# Side-chain changes in a minibinder against a Nitrospiraceae STAS domain-containing protein

Target, a STAS domain-containing protein from Nitrospiraceae: MVRLTVKATQNGTTTVEIEGRIVSEWINVVESECQGLLAQGNHVVLDFSAVNFVGEDGVRMIRRLIIKGCQIKNCPSFIQPILFT

Starting minibinder: DKIEELIEKFKEFLENVEEYIKEMDGSEEEAEKLFKWLEKIFEAAMKKNEDNKEFAKRLRRLKKYISKRIRKIIKEKKKK

Here is the predicted structure of the unmutated complex.
């Protein structure tokens, strides 16, 4: 289960607060939402402060978003070494 | 202390892993994928902090502990 809270600013920066576990079908939910925001011309920042767990496929998805220009905020210590190596 | 903070965050993470196991498919294949993924997480953390031997030592202890816990939980899932 994952919960997304989208907070936009007038500067075109959008923060997506992610809550829960980024696994299984929820990986596509997160990716689709973020891709839609990027397509709208937003600068997307992902807030991981409430993320409990990220699976291997979830890390691969997050790397794809980073390549497309997403920024990460509050990256959990348990995946930081893997996500940014 | 920074080491204590990192260890506490890893303990919190491991509690979330235990909750995840209750939701996941209890198949041997999914369990093996989880163990391999956790191994990668621990390896990366130890490598990033390899100049801190006390951290690596404590993290190895946590890894050993959680491996036993995960096997116990998966075994209990098969009984239900």
């Amino acid at each position: 289960m994952v919960r997304l809270t989208v907070k936009a600013t007038q500067n075109g920066t959008t923060t997506v607060e992610i809550e829960g576990r980024i696994v299984s079908e929820w990986i596509n939910v997160v990716e689709s939402e973020c891709q839609g925001l990027l397509a709208q011309g937003n600068h997307v920042v992902l807030d991981f402060s409430a993320v409990n767990f990220v699976g291997e496929d979830g890390v691969r998805m997050i790397r794809r978003l980073i390549i497309k220009g997403c920024q990460i905020k509050n990256c959990p210590s348990f995946i930081q070494p893997i996500l940014f190596t | 202390d920074k080491i204590e903070e990192l260890i506490e965050k890893f303990k919190e993470f491991l509690e979330n892993v235990e909750e995840y196991i209750k939701e996941m498919d209890g198949s041997e294949e999914e369990a093996e994928k989880l163990f391999k993924w956790l191994e990668k997480i621990f390896e990366a953390a130890m490598k990033k902090n390899e100049d801190n031997k006390e951290f690596a030592k404590r993290l190895r202890r946590l890894k050993k502990y959680i491996s036993k816990r995960i096997r116990k939980i998966i075994k209990e899932k098969k009984k239900k």

All structures and outcomes below are computational predictions, not experimental measurements.

## Helix 1 and the target loops

Round 1 applied V17Y+Y20A to the starting design, the initial reference. Binder V17 lay against target F53, and Y20 against target R21, V23 and F53. The variant was predicted to bind far more weakly and could not be placed reliably. Crowding at position 17, loss of the ring at 20, or both may have been responsible.

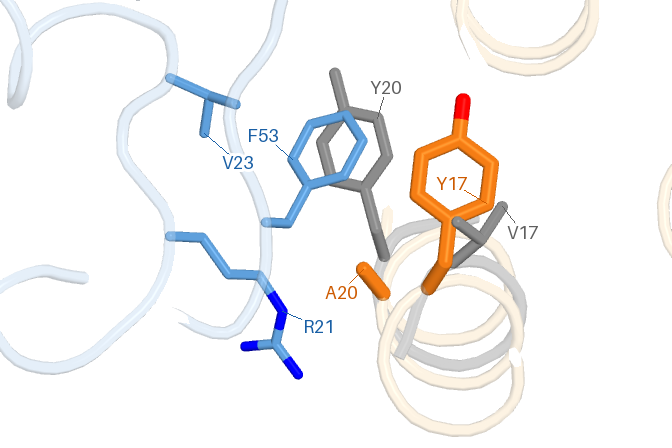
V17Y+Y20A near target R21, V23 and F53, with old side chains gray, new ones orange and target residues blue. Each close-up shows one of several predicted models, with close polar atoms joined by dashes; a bond that most other predictions lack is treated as absent in the text.

Round 2 changed the same valine alone, as V17G. Computed binding went up, and this design became the reference. Glycine only grazed target F53, which lost binder W37 but gained L34, while binder F13 reached target V54 and I79. Removing the branched side chain probably let these surfaces settle closer.

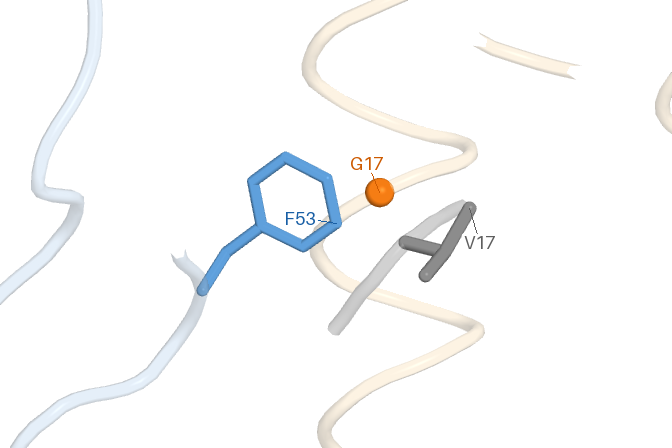
V17G beside target F53.

Round 3 tested E12M, at a helix 1 position without steady target contact. It was predicted to be neutral and was not kept. Methionine also stayed clear of the target.

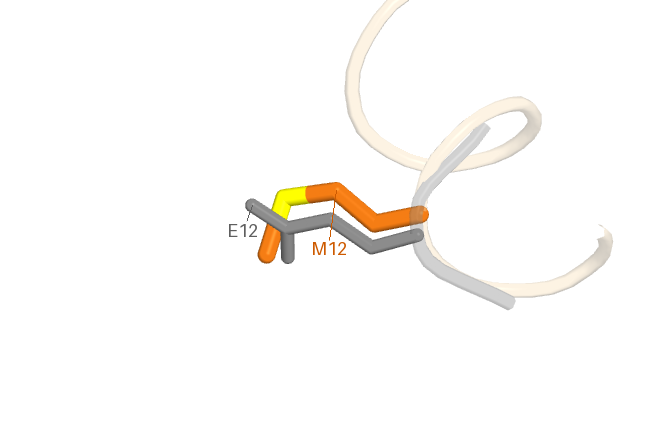
E12M, with no target residue near enough to draw.

Round 4 combined K9L+N16Q+Y20D+L38A. The original residues respectively grazed target F78 and touched target N52, V23 and F53. Computed binding fell sharply, and no dependable complex emerged. Stripping hydrophobic surface from positions 20 and 38 was a plausible cause, though neither was isolated.

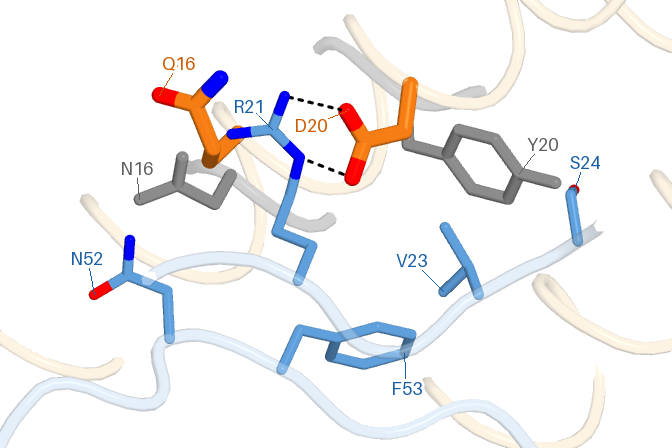
Y20D and N16Q near target R21, V23, S24, N52 and F53.

Round 5 introduced F10W where phenylalanine rested on target F78. This was a poorer predicted binder. Tryptophan still met F78, but binder F13 lost target V54 and I79, and binder I41 lost I79. The larger ring may have held its neighbors off the target.

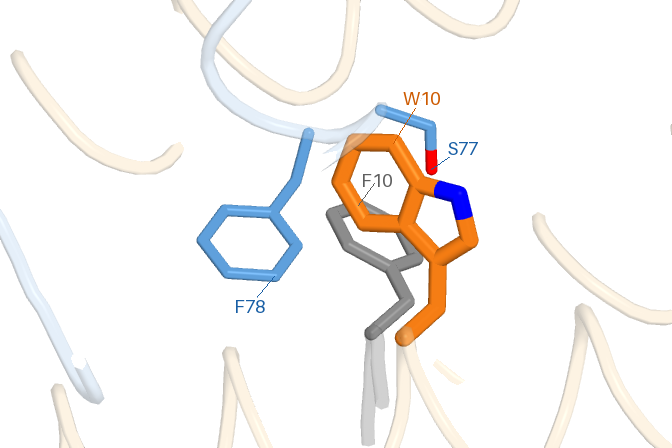
F10W beside target S77 and F78.

Round 6 made L6K, replacing a leucine that brushed target S77 and F78. Predicted binding was essentially unchanged, and the reference stood. Lysine brushed only S77, suggesting that the leucine had contributed little.

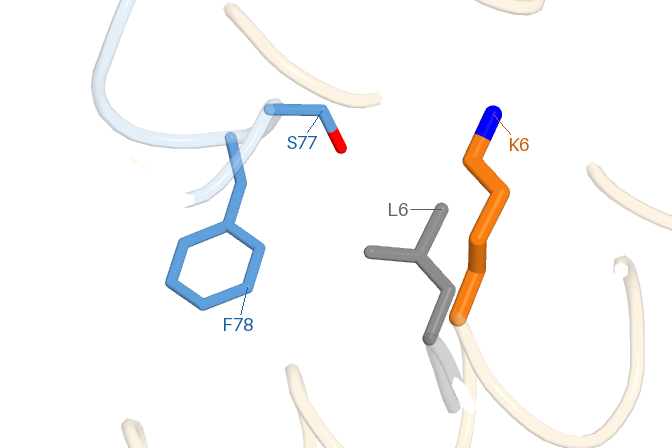
L6K beside target S77 and F78.

## Helix 2 and the surface around target V54

Round 7 tested W37R. The tryptophan hydrogen-bonded to the backbone of target V54 and covered target G55, E56, V59 and I82. The change was predicted to be strongly deleterious, leaving the binding mode uncertain. Arginine can donate hydrogen bonds, but presumably could not replace a broad ring on this largely nonpolar patch.

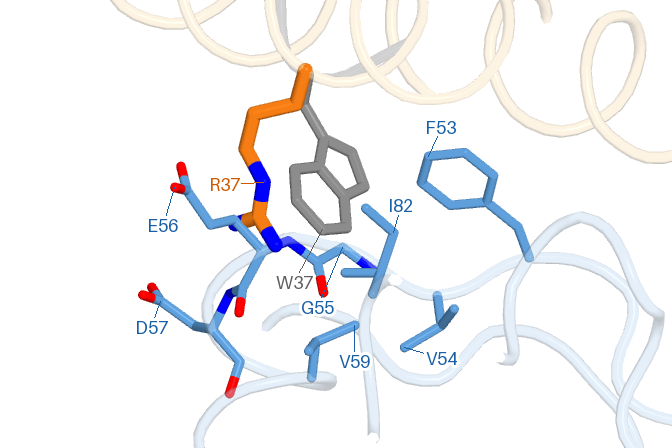
W37R laid onto the reference pose, near target V54, G55, E56, V59 and I82.

Round 8 replaced the same tryptophan through W37K. This too was a far poorer predicted binder, with no reliable placement. A positive charge near target E56 apparently did not compensate for the missing ring.

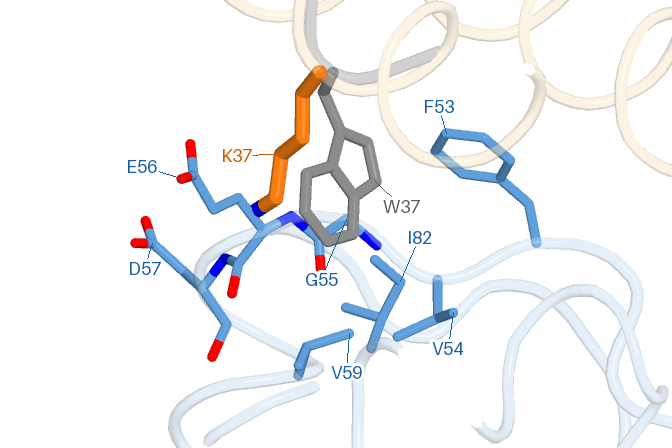
W37K laid onto the reference pose, near target V54, G55, E56, V59 and I82.

Round 9 paired F10Y+K40P. Binder F10 touched target F78, and K40 formed a salt bridge with target E56. Computed binding went down. Tyrosine kept the F78 contact, but the salt bridge disappeared and binder I41 lost target I79. Proline may also have distorted helix 2, although the effects of the two changes could not be separated.

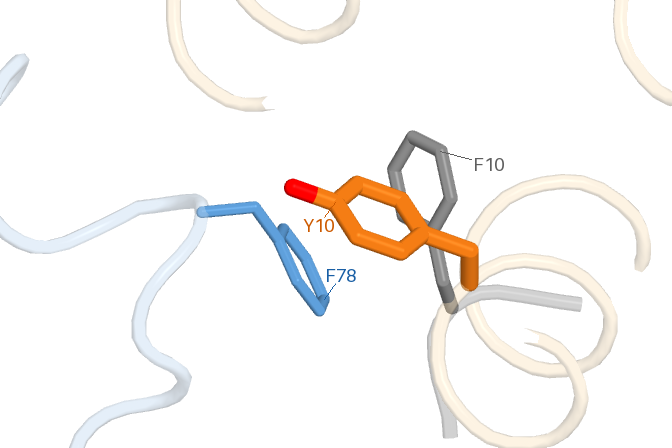
F10Y beside target F78.

Round 10 combined E15Q+E23D+W37L+A44T. Binder E15 had no steady contact, E23 formed a salt bridge with target R21, W37 covered its patch around target V54, and A44 touched target I82. The variant was predicted to bind more weakly. Q15 remained free, the shorter D23 scarcely reached R21, L37 kept only target G55, and T44 shifted to target P81. Binder L38 lost target F53, while Y20 gained a hydrogen bond to target S24 and K40 approached the like-charged target R63. Reduced coverage at position 37 probably contributed.

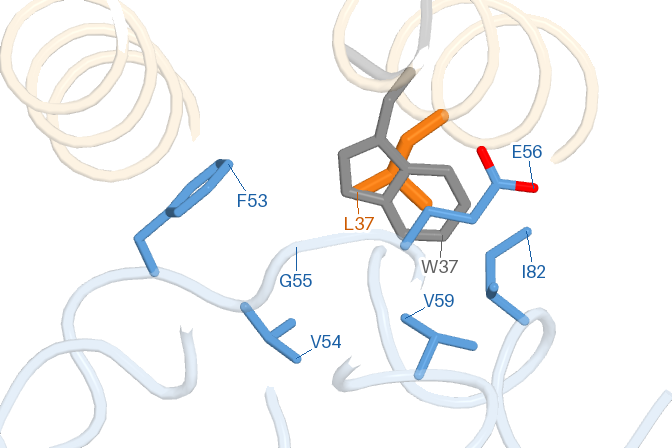
W37L near target F53, V54, G55, E56, V59 and I82.

## The surfaces around target F53, F78 and P81

Round 11 made L6F+L34V. Binder L6 skimmed target S77 and F78, while L34 lay against target F53. The pair was predicted to bind more tightly and became the reference. F6 made fuller contact with S77 and F78, V34 drew back from F53, and binder Y20 gained a hydrogen bond to target S24. Aromatic packing against F78 was a reasonable explanation, but neither change was tested alone.

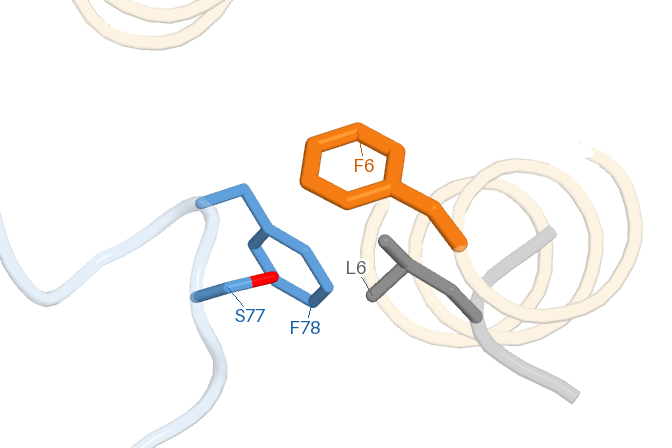
L6F beside target S77 and F78.

Round 12 tested F6Y+Y20D+W37E+L38H. Binder F6 touched target S77 and F78; Y20 met target V23, S24 and F53; W37 held the V54 patch; and L38 touched F53. Computed binding dropped steeply, with no trustworthy arrangement of the chains. Losing W37 may have sufficed, given rounds 7 and 8, and glutamate would also put a negative charge near target E56.

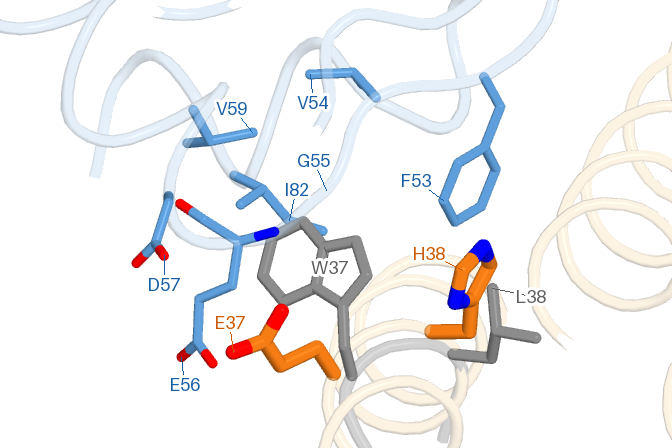
W37E and L38H laid onto the reference pose, near target F53, V54, E56, D57 and I82.

Round 13 paired F6Y+K48R, where F6 rested on target S77 and F78 and K48 grazed target S77 and P81. The combination was predicted to be neutral and was not retained. Tyrosine preserved the phenylalanine's contacts, and arginine settled against P81. Position 6 thus appeared to tolerate either ring.

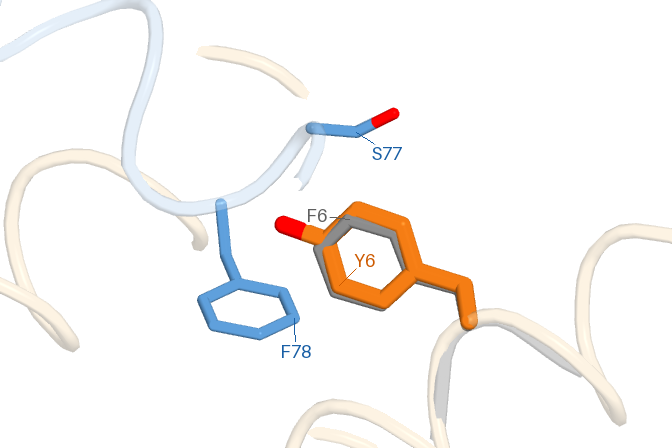
F6Y beside target S77 and F78.

Round 14 combined F10M+M24D+F35L+K48R. Binder F10 touched target F78 and K48 lightly met target S77 and P81, whereas M24, in a loop, and F35, in helix 2, had no steady contact. The result was a better predicted binder and replaced the reference. M10 kept F78, R48 rested on P81, and D24 and L35 stayed off the target. Binder K40 added packing against target E56 and I41 against F78, while Y20 lost target F53. Flexible methionine may have eased the fit around F78, but the gain could be credited only to the set.

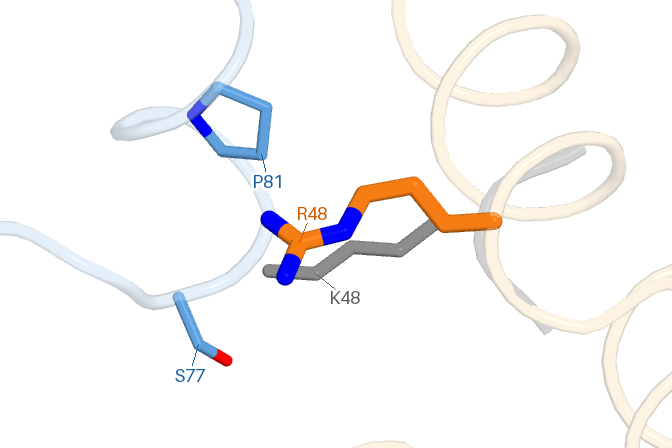
K48R beside target S77 and P81.

Round 15 tested F13Y+N16A+K33R+L38G. Binder F13 contacted target F53, V54, F78 and I79, N16 touched target N52, K33 was free, and L38 met F53. The set was predicted to be deleterious. Y13 kept its partners and hydrogen-bonded to the V54 backbone, A16 still touched N52, and R33 remained free. G38 lost F53, which binder W37 now touched. The cost of burying a hydroxyl, or of placing glycine in helix 2, may have outweighed the new bond.

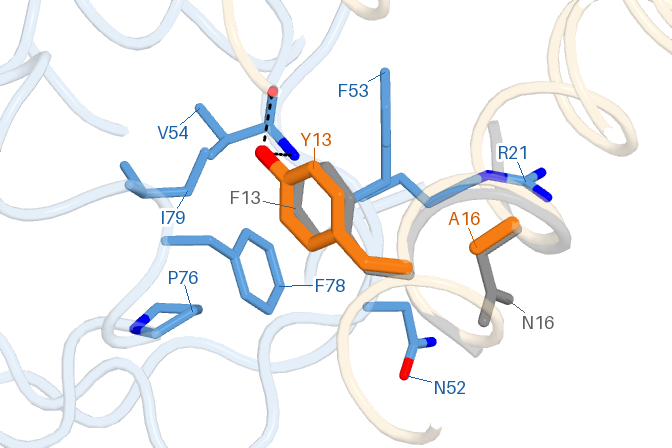
F13Y and N16A near target N52, F53, V54, F78 and I79.

## The interface rim and outer positions

Round 16 made K9D+N16S, at residues that respectively brushed target F78 and touched target N52. Computed binding held level, so the reference stayed. D9 still brushed F78, and S16 kept N52 while adding a backbone hydrogen bond with target R21; binder L38 lost target F53. Neither changed position seemed demanding.

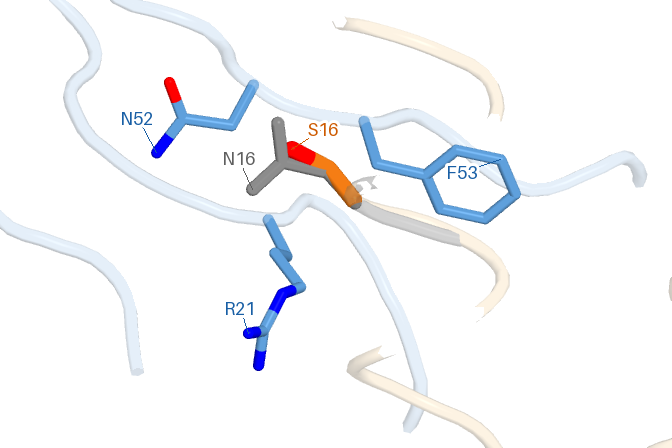
N16S near target R21, N52 and F53.

Round 17 combined F6L+K9R+V34H+R48T. Binder F6 lay against target S77 and F78, K9 grazed F78, V34 grazed target F53, and R48 touched target P81. This variant was predicted to bind more weakly. R9 met F78 and hydrogen-bonded to the backbone of target V51, and binder F13 gained target N52. However, L6 lost S77, H34 had no steady contact, T48 only skimmed S77 and P81, and binder K40 no longer packed against target E56. These scattered losses may together have exceeded the gains.

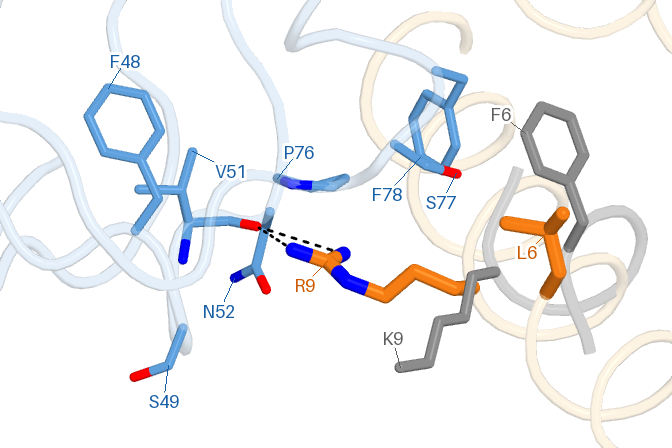
K9R and F6L near target V51, N52, S77 and F78.

Round 18 tested D25G+S67R, in a loop and helix 3, where neither residue steadily contacted the target. The pair was predicted to be neutral and was set aside. Both new residues remained off the interface, and binder I41 lost target I82 without evident cost.

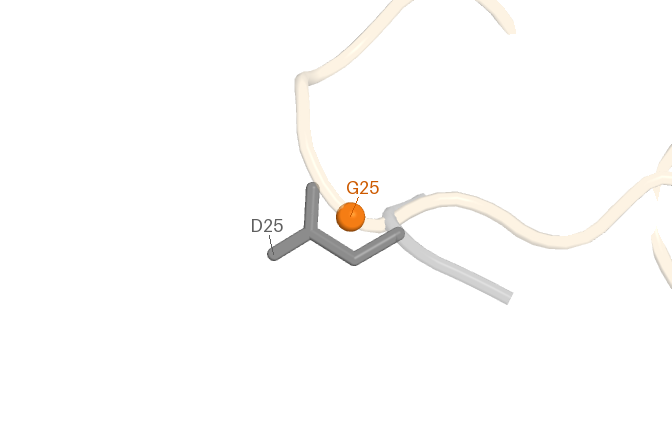
D25G, with no target residue near enough to draw.

Round 19 made N16S alone, replacing the asparagine against target N52. Predicted binding was about the same, and the change was not adopted. Serine kept N52, but the R21 hydrogen bond of round 16 did not recur, suggesting that it was marginal.

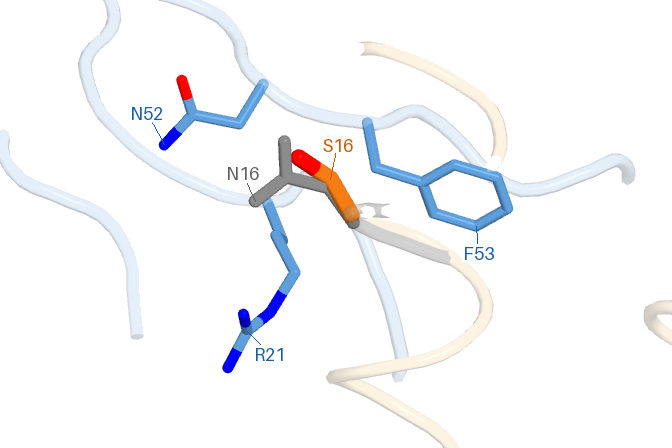
N16S near target R21, N52 and F53.

## Side-chain preferences across the interface

The best design came from round 14 and carried L6F+F10M+V17G+M24D+L34V+F35L+K48R. It was a far better predicted binder than the start, with a confidently modelled interface.

Final sequence: DKIEEFIEKMKEFLENGEEYIKEDDGSEEEAEKVLKWLEKIFEAAMKRNEDNKEFAKRLRRLKKYISKRIRKIIKEKKKK

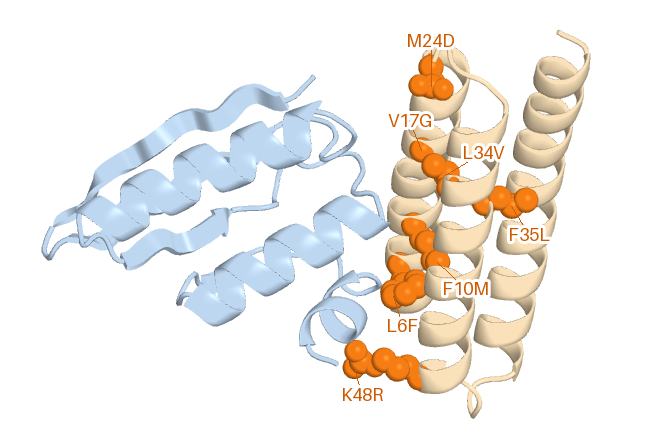
The final complex, with the target pale blue, the binder pale orange and side chains that differ from the start as orange spheres.

The predictions favored hydrophobic coverage of target F53, V54, V59, F78, I79 and I82. Binder W37 had the clearest support, combining a broad ring with a hydrogen bond to the V54 backbone. F13 and I41 shared target F78 and I79, with L38 against F53 and a small A44 against I82. Glycine was preferred to valine at position 17. With less certainty, because the changes came in groups, the predictions favored an aromatic ring at 6 and methionine at 10.

At the rim, the favored design kept Y20 against target R21, V23 and S24, salt bridges from E23 to R21 and from K40 to target E56, and R48 against target P81. Binder positions 9, 12, 16, 25 and 67 appeared tolerant.

The predictions argued against charged residues at 37 and tryptophan at 10. They also disfavored combinations that removed Y20 or L38 or put proline at 40, and an added hydrogen bond did not offset lost packing.